# A minibinder against a bacterial peptidase M15B domain

The target was a bacterial peptidase M15B domain-containing protein.

Target sequence: MTRTTLAAWRAMRAAARNDSIELQLVSAYRSVAYQCDVIERKLAAGRSIDEILRVNAPPGHSEHHTGRALDLTSPGVEALTEAFETTDAFAWLSRRAEAFGFALSYPRDNPEGIDYEPWHWARHANPA

Starting binder: NDDNYGNLYYVREFTVKGEVYDAMIEKKDGRFSASLEKLTKNNEWVEVPFVYKLDPDYAYTYDEIMALLDKIVAKAKKELQ

All structures and binding effects described here were computed, and only experiments could confirm them.

## The binder's sheet and first helix

Round 1 tried D2->T/D22->W. The binder's D2, in a loop, grazed target R3 and T4, while D22, on strand 2, formed salt bridges with target R10 and R13. The variant was predicted to bind far less well than its parent sequence, the starting design. It could not be placed reliably on the target. A bulky indole may have fitted poorly beside the arginines, though neither swap was tested alone.

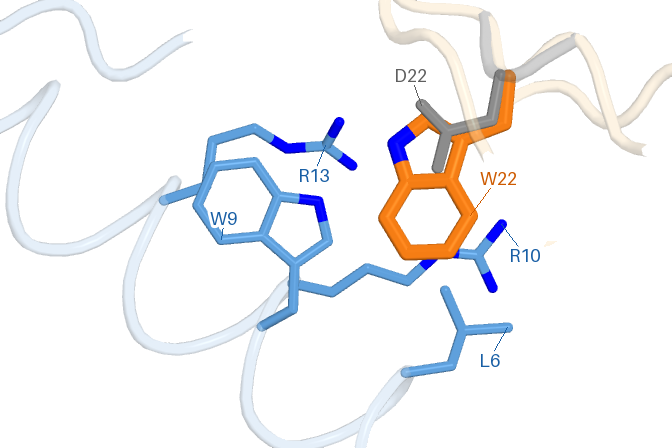
D22->W, laid onto the parent's pose, with the old side chain gray, the new one orange and target L6, W9, R10 and R13 blue. Only one of the repeated predictions is pictured each time, with dashes for its possible hydrogen bonds; the text counts only contacts that most of the models share.

Round 2 made Y62->Q/D63->R in helix 1. Y62 lay against target H61 and H64, and D63 brushed target A28, S31, Q35 and H61. According to the model, binding increased greatly, and this variant became the parent sequence. The binder shifted, and its M66 left target A28. Q62 hydrogen-bonded to the backbone of target Y29 and S31 and rested on Y34. R63 formed a salt bridge with target D37, while lying against the like-charged target R41. These new polar anchors probably explained the gain, although their shares could not be separated.

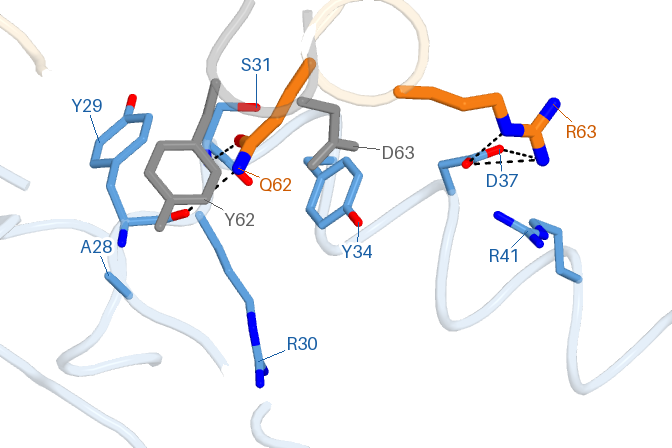
Y62->Q/D63->R with target Y29, S31, Y34, D37 and R41.

Round 3 combined E13->M/Q62->Y. The binder's E13, on strand 1, lay along target R13 in a salt bridge, and Q62 held the target backbone at Y29 and S31. Predicted binding got much worse, and no trustworthy pose emerged. Removing polar contacts from both sheet and helix may have left too little to orient the binder.

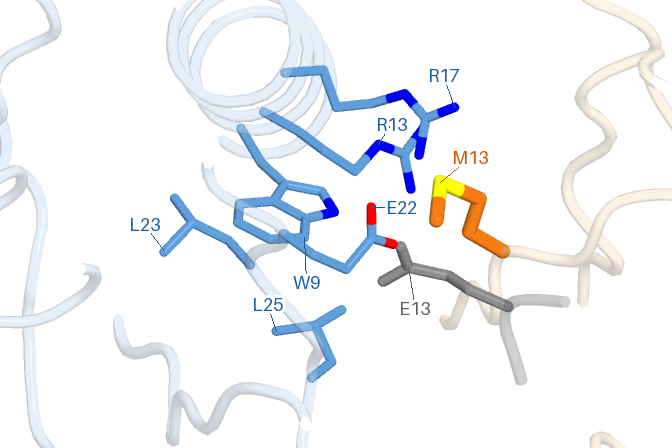
E13->M with target W9, R13, R17 and L25.

Round 4 isolated Q62->M, replacing the amide that bonded to the target backbone. This yielded a binder expected to grip far less firmly than the parent sequence. M62 lay against target Y29, R30 and Y34 but made no hydrogen bonds. Methionine resembles glutamine in size, so the loss suggested that the site needed polar partners for its backbone groups.

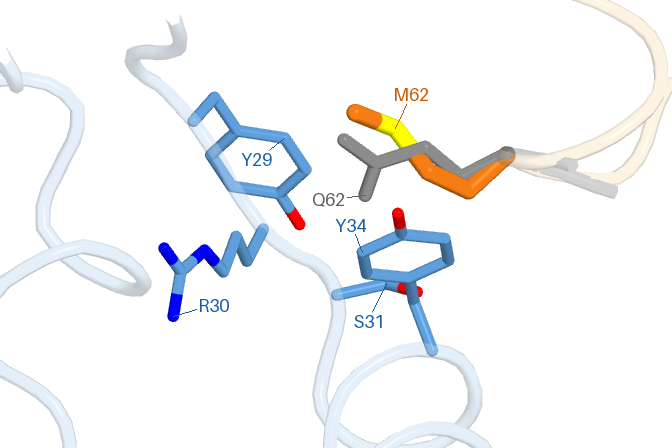
Q62->M with target Y29, R30, S31 and Y34.

Round 5 introduced E13->L/R63->H at the residues paired with target R13 and target D37, respectively. The computed verdict was severe impairment. L13 still touched target R13, but H63 made no lasting contact, and the binder's Q62 lost its hold on target S31 and Y34. Histidine, shorter than arginine and mostly neutral, may have loosened the helix, though the leucine could also have been responsible.

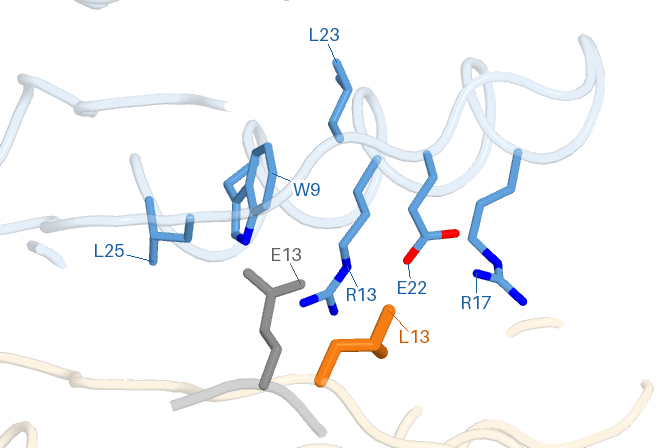
E13->L with target W9, R13, R17 and L25.

Round 6 tested M66->W, at a helix residue that only skimmed target Y34. This binder was predicted to underperform the parent sequence. W66 found no stable partner. New contacts appeared elsewhere, including a salt bridge between binder D3 and target R68, so the contacts did not readily explain the decline.

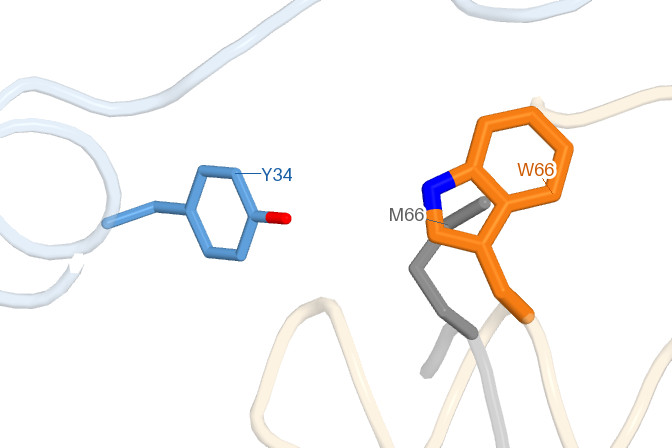
M66->W beside target Y34.

Round 7 paired Q62->M/M66->L, changing both the backbone-binding glutamine and the methionine near target Y34. In the model, binding decreased sharply. M62 again offered only nonpolar contact with target Y29, R30 and Y34, while L66 touched Y34 as lightly as methionine had. The missing amide was probably enough to account for the result.

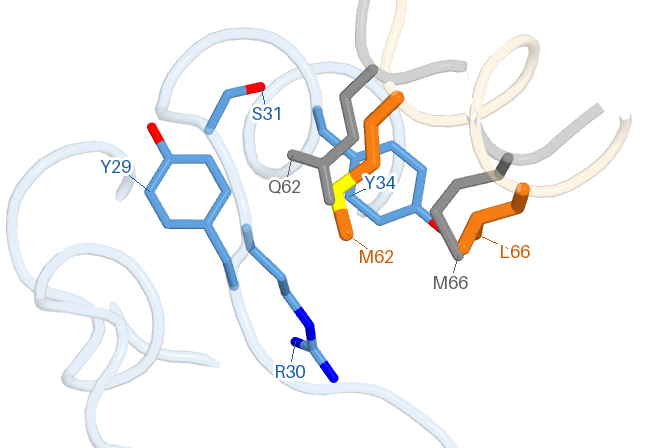
Q62->M/M66->L with target Y29, R30, S31 and Y34.

## Strand 1 and the surrounding contacts

Round 8 made E13->V alone, removing the carboxylate that paired with target R13. Predicted binding stayed about where it was, and the parent sequence was retained. V13 nestled against target R13 and L25, and binder R63 gained contact with target Y34. Valine suits a strand, and its added packing may have offset the lost salt bridge.

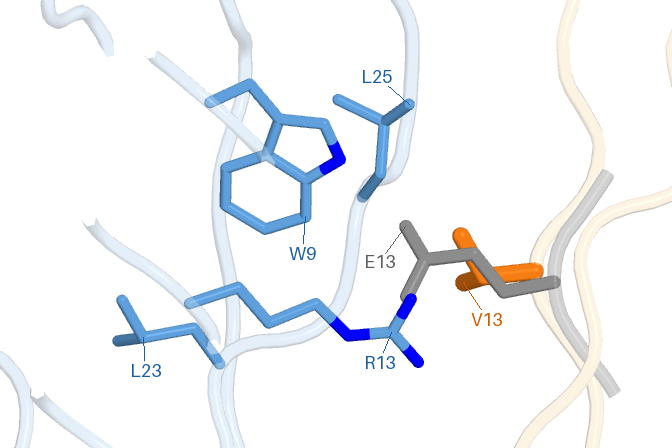
E13->V with target W9, R13, L23 and L25.

Round 9 tried E13->L at the same site beside target R13. The resulting binder was expected to hold on much less firmly. L13 touched target R13 but lacked valine's contact with L25. Since valine had been tolerated, lost charge could not be the whole explanation, and side-chain shape probably mattered.

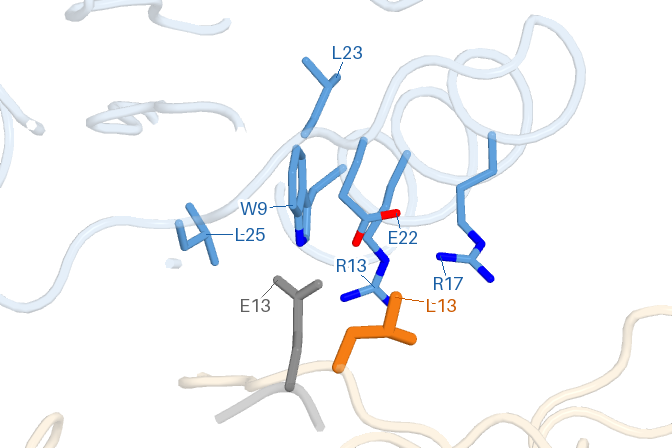
E13->L with target W9, R13, L23 and L25.

Round 10 combined N43->Y/Q62->M. The binder's N43, on strand 4, rested on target A14, while Q62 bonded to the target's Y29–S31 loop. The prediction was a large impairment. Y43 merely brushed target N18, and M62 packed without hydrogen bonds. Q62->M had been similarly costly alone, so little could be inferred about the tyrosine.

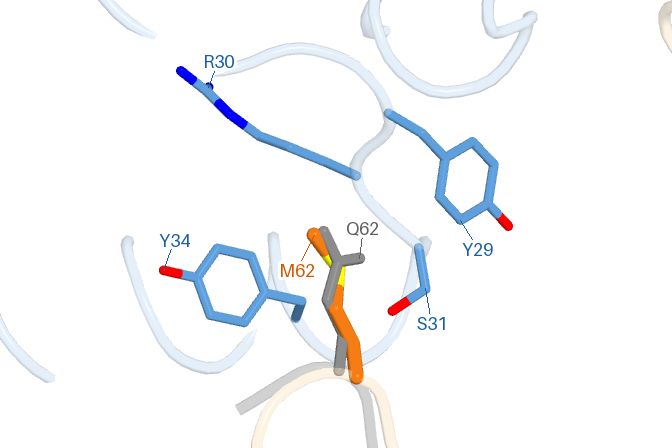
Q62->M with target Y29, R30, S31 and Y34.

Round 11 made Y10->W/E13->D on strand 1, where Y10 lay against target Y29 and E13 paired with target R13. The variant fell short of the parent sequence in predicted binding. W10 and D13 kept those same interactions, leaving no obvious cause for the decline.

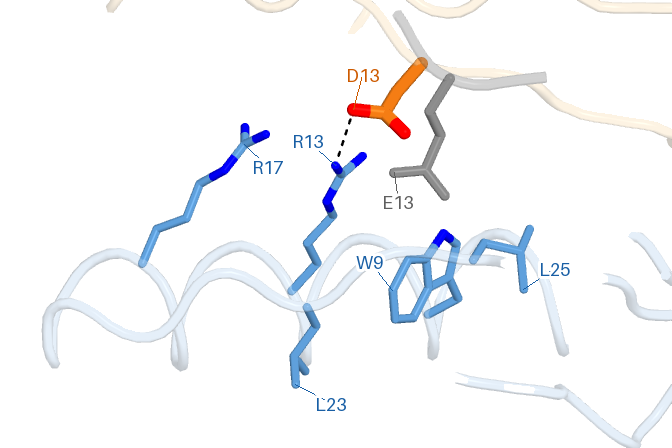
E13->D with target W9, R13, R17 and L25.

Round 12 tested D3->E/E13->M. The binder's D3 hydrogen-bonded to target T2 and paired with target R123, and E13 paired with target R13. Modelled binding decreased. E3 bridged target R68 and R123 but lost T2, while M13 lay along target R13 and R17 without a complementary charge. Either loss might have outweighed the new contacts.

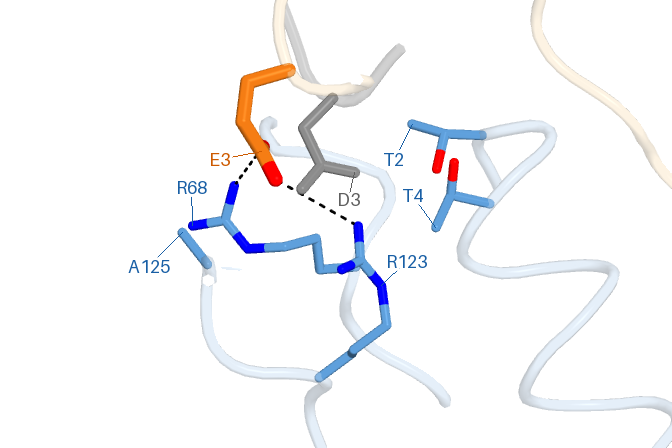
D3->E with target T2, R68 and R123.

## The outer strands, the N-terminal loop and the helix

Round 13 introduced E37->R/N43->V. The binder's E37, on strand 3, formed a salt bridge with target R10, and N43 touched target A14. Computed binding became far worse, and the binder's position was left uncertain. Repulsion between the new arginine and target R10 was a plausible cause, although the valine may have contributed.

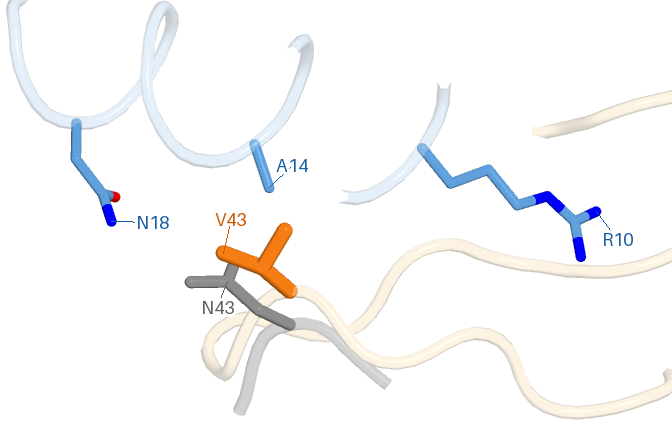
N43->V, laid onto the parent's pose, with target R10, A14 and N18.

Round 14 combined D2->N/Q62->Y. In the parent sequence, D2 formed a salt bridge with target R3, and Q62 bonded to the target backbone. The pair gave a much weaker predicted grip. N2 only grazed target T4, and Y62 had no persistent contact. The binder shifted, drawing its L8 and Y10 off target Y29. Losing the glutamine probably contributed, as in earlier rounds.

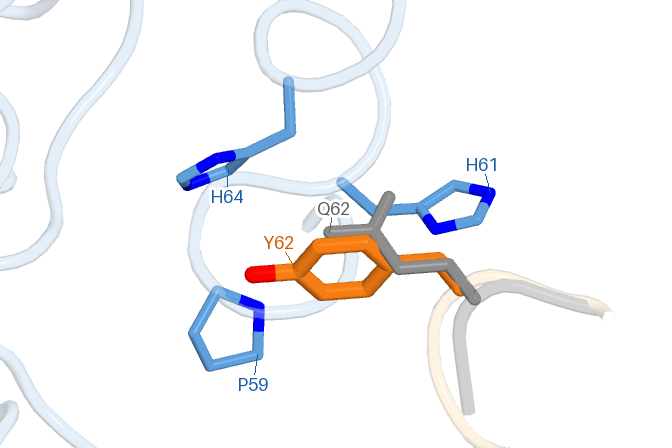
Q62->Y, with the old binder laid onto the new pose, near target P59, H61 and H64.

Round 15 made D3->P/D22->S, removing the aspartates that engaged target T2 and R123, and target R10 and R13, respectively. The model indicated essentially no change, and the parent sequence stayed. P3 made no regular contact, and S22 hardly reached target R10. However, binder T40 and N43 gained hydrogen bonds to target R17, and binder V11 met target L25, which may have compensated. Lost charge at position 22 thus seemed insufficient to explain round 1.

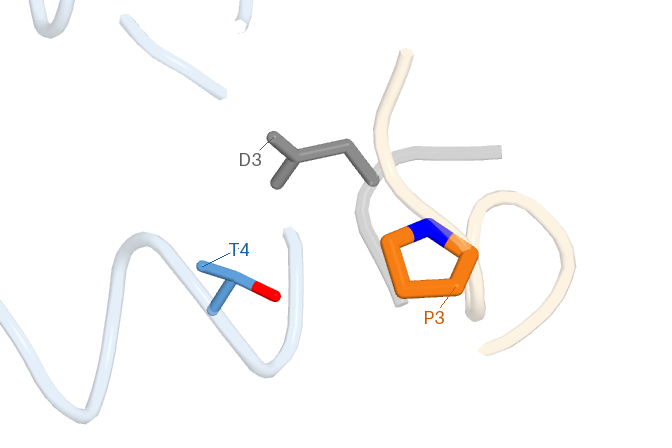
D3->P, with the old binder laid onto the new pose, near target T4.

Round 16 tried E37->D/Q62->F, changing the partner of target R10 and the amide at the target's Y29–S31 loop. This binder was predicted to perform far below the parent sequence. Its D37 kept the salt bridge, while F62 lay against target Y29 and Y34 without bonding to the backbone. Suspicion fell mainly on the phenylalanine.

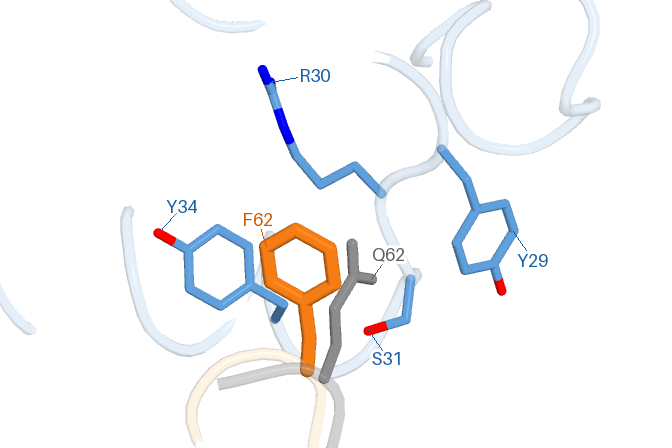
Q62->F with target Y29, R30, S31 and Y34.

Round 17 isolated E37->D, shortening the acid that faced target R10. According to the model, binding increased, and the swap joined the parent sequence. The salt bridge persisted, and binder E13 gained a hydrogen bond to the backbone of target L25. The shorter side chain may have let the sheet settle more favorably. The result also pointed to F62 as the liability in round 16.

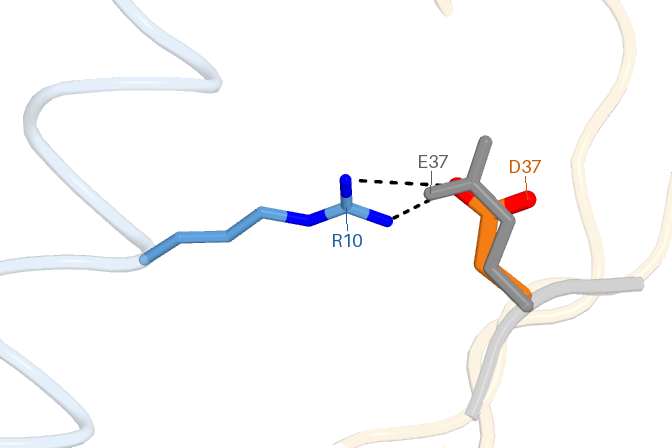
E37->D beside target R10.

Round 18 made T15->E/W45->L. The binder's T15, on strand 1, had no regular partner, and W45, on strand 4, lay against target R10. Predicted binding improved, and both swaps were carried forward. E15 also lacked a partner, while L45 kept contact with target R10. Binder M24 now met R10 too, and binder N43 bonded to target R17, although binder E13 lost some contact with target W9 and R13. The smaller leucine may have allowed closer packing, or the added acid may have suited this positive surface.

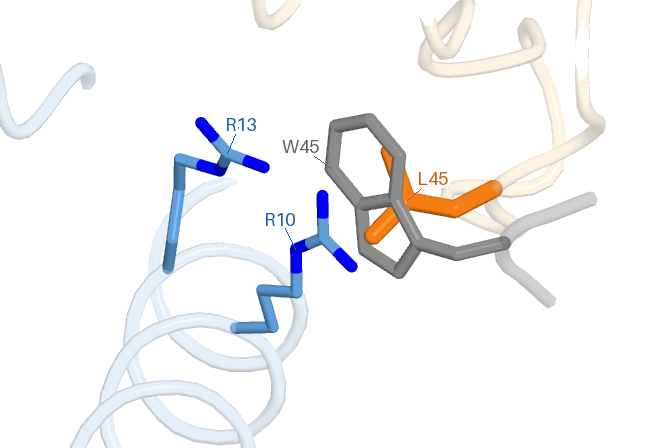
W45->L with target R10 and R13.

Round 19 applied Q62->M to this parent sequence, whose glutamine bonded to target Y29 and S31 and rested on Y29 and Y34. The variant was expected to grip less firmly and was not kept. M62 again touched target Y29, R30 and Y34, but packing apparently could not replace the hydrogen bonds.

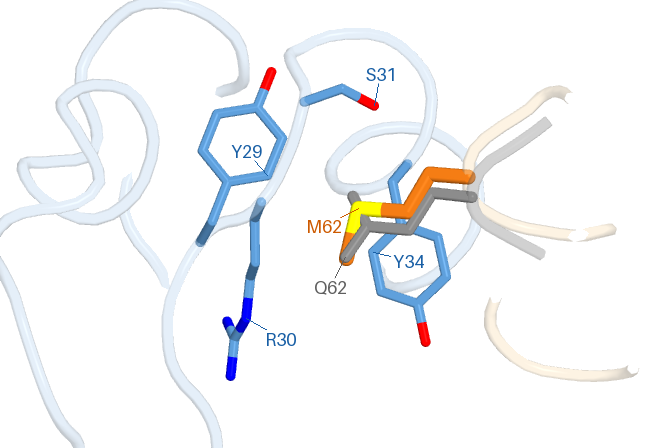
Q62->M with target Y29, R30, S31 and Y34.

## What the target favored

The best design came from round 18 and carried T15->E/E37->D/W45->L/Y62->Q/D63->R. It had a confidently modelled interface and was predicted to bind far better than the starting design.

Final binder: NDDNYGNLYYVREFEVKGEVYDAMIEKKDGRFSASLDKLTKNNELVEVPFVYKLDPDYAYTQREIMALLDKIVAKAKKELQ

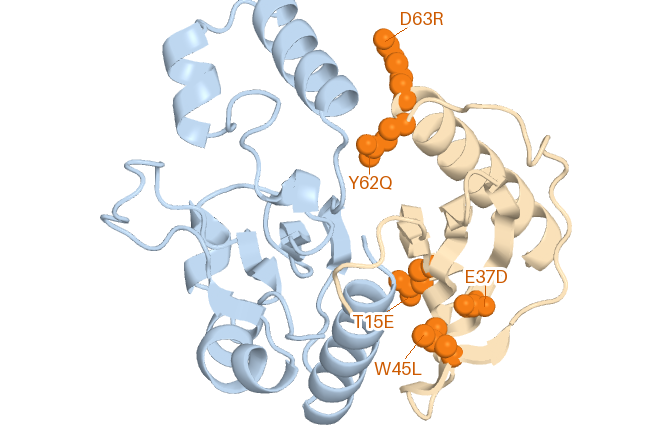
The final complex, with the target pale blue, the binder pale orange and the side chains that differ from the start as orange spheres.

The predictions most clearly favored glutamine at binder position 62, where an amide could bond to the target backbone at Y29 and S31. Every design that replaced it with methionine, phenylalanine or tyrosine fared worse. Beside it, they favored an arginine at 63 that reached target D37, although that residue was never varied alone.

Facing target R10, the predictions preferred aspartate to glutamate at binder position 37, with M24 and L45 providing nonpolar packing. Binder position 13, against target R13 and L25, accepted glutamate or valine. Binder D22 paired with target R10 and R13 but appeared replaceable by serine in one combination. Binder Y9 hydrogen-bonded backbone to backbone with target M1, L8 and Y10 covered target Y29, and N43 bonded to target R17 and N18.

Besides losing Q62, the changes to avoid in these models were leucine at 13 and tryptophan at 66 and, on less direct evidence, tryptophan at 22 and a positive charge facing target R10.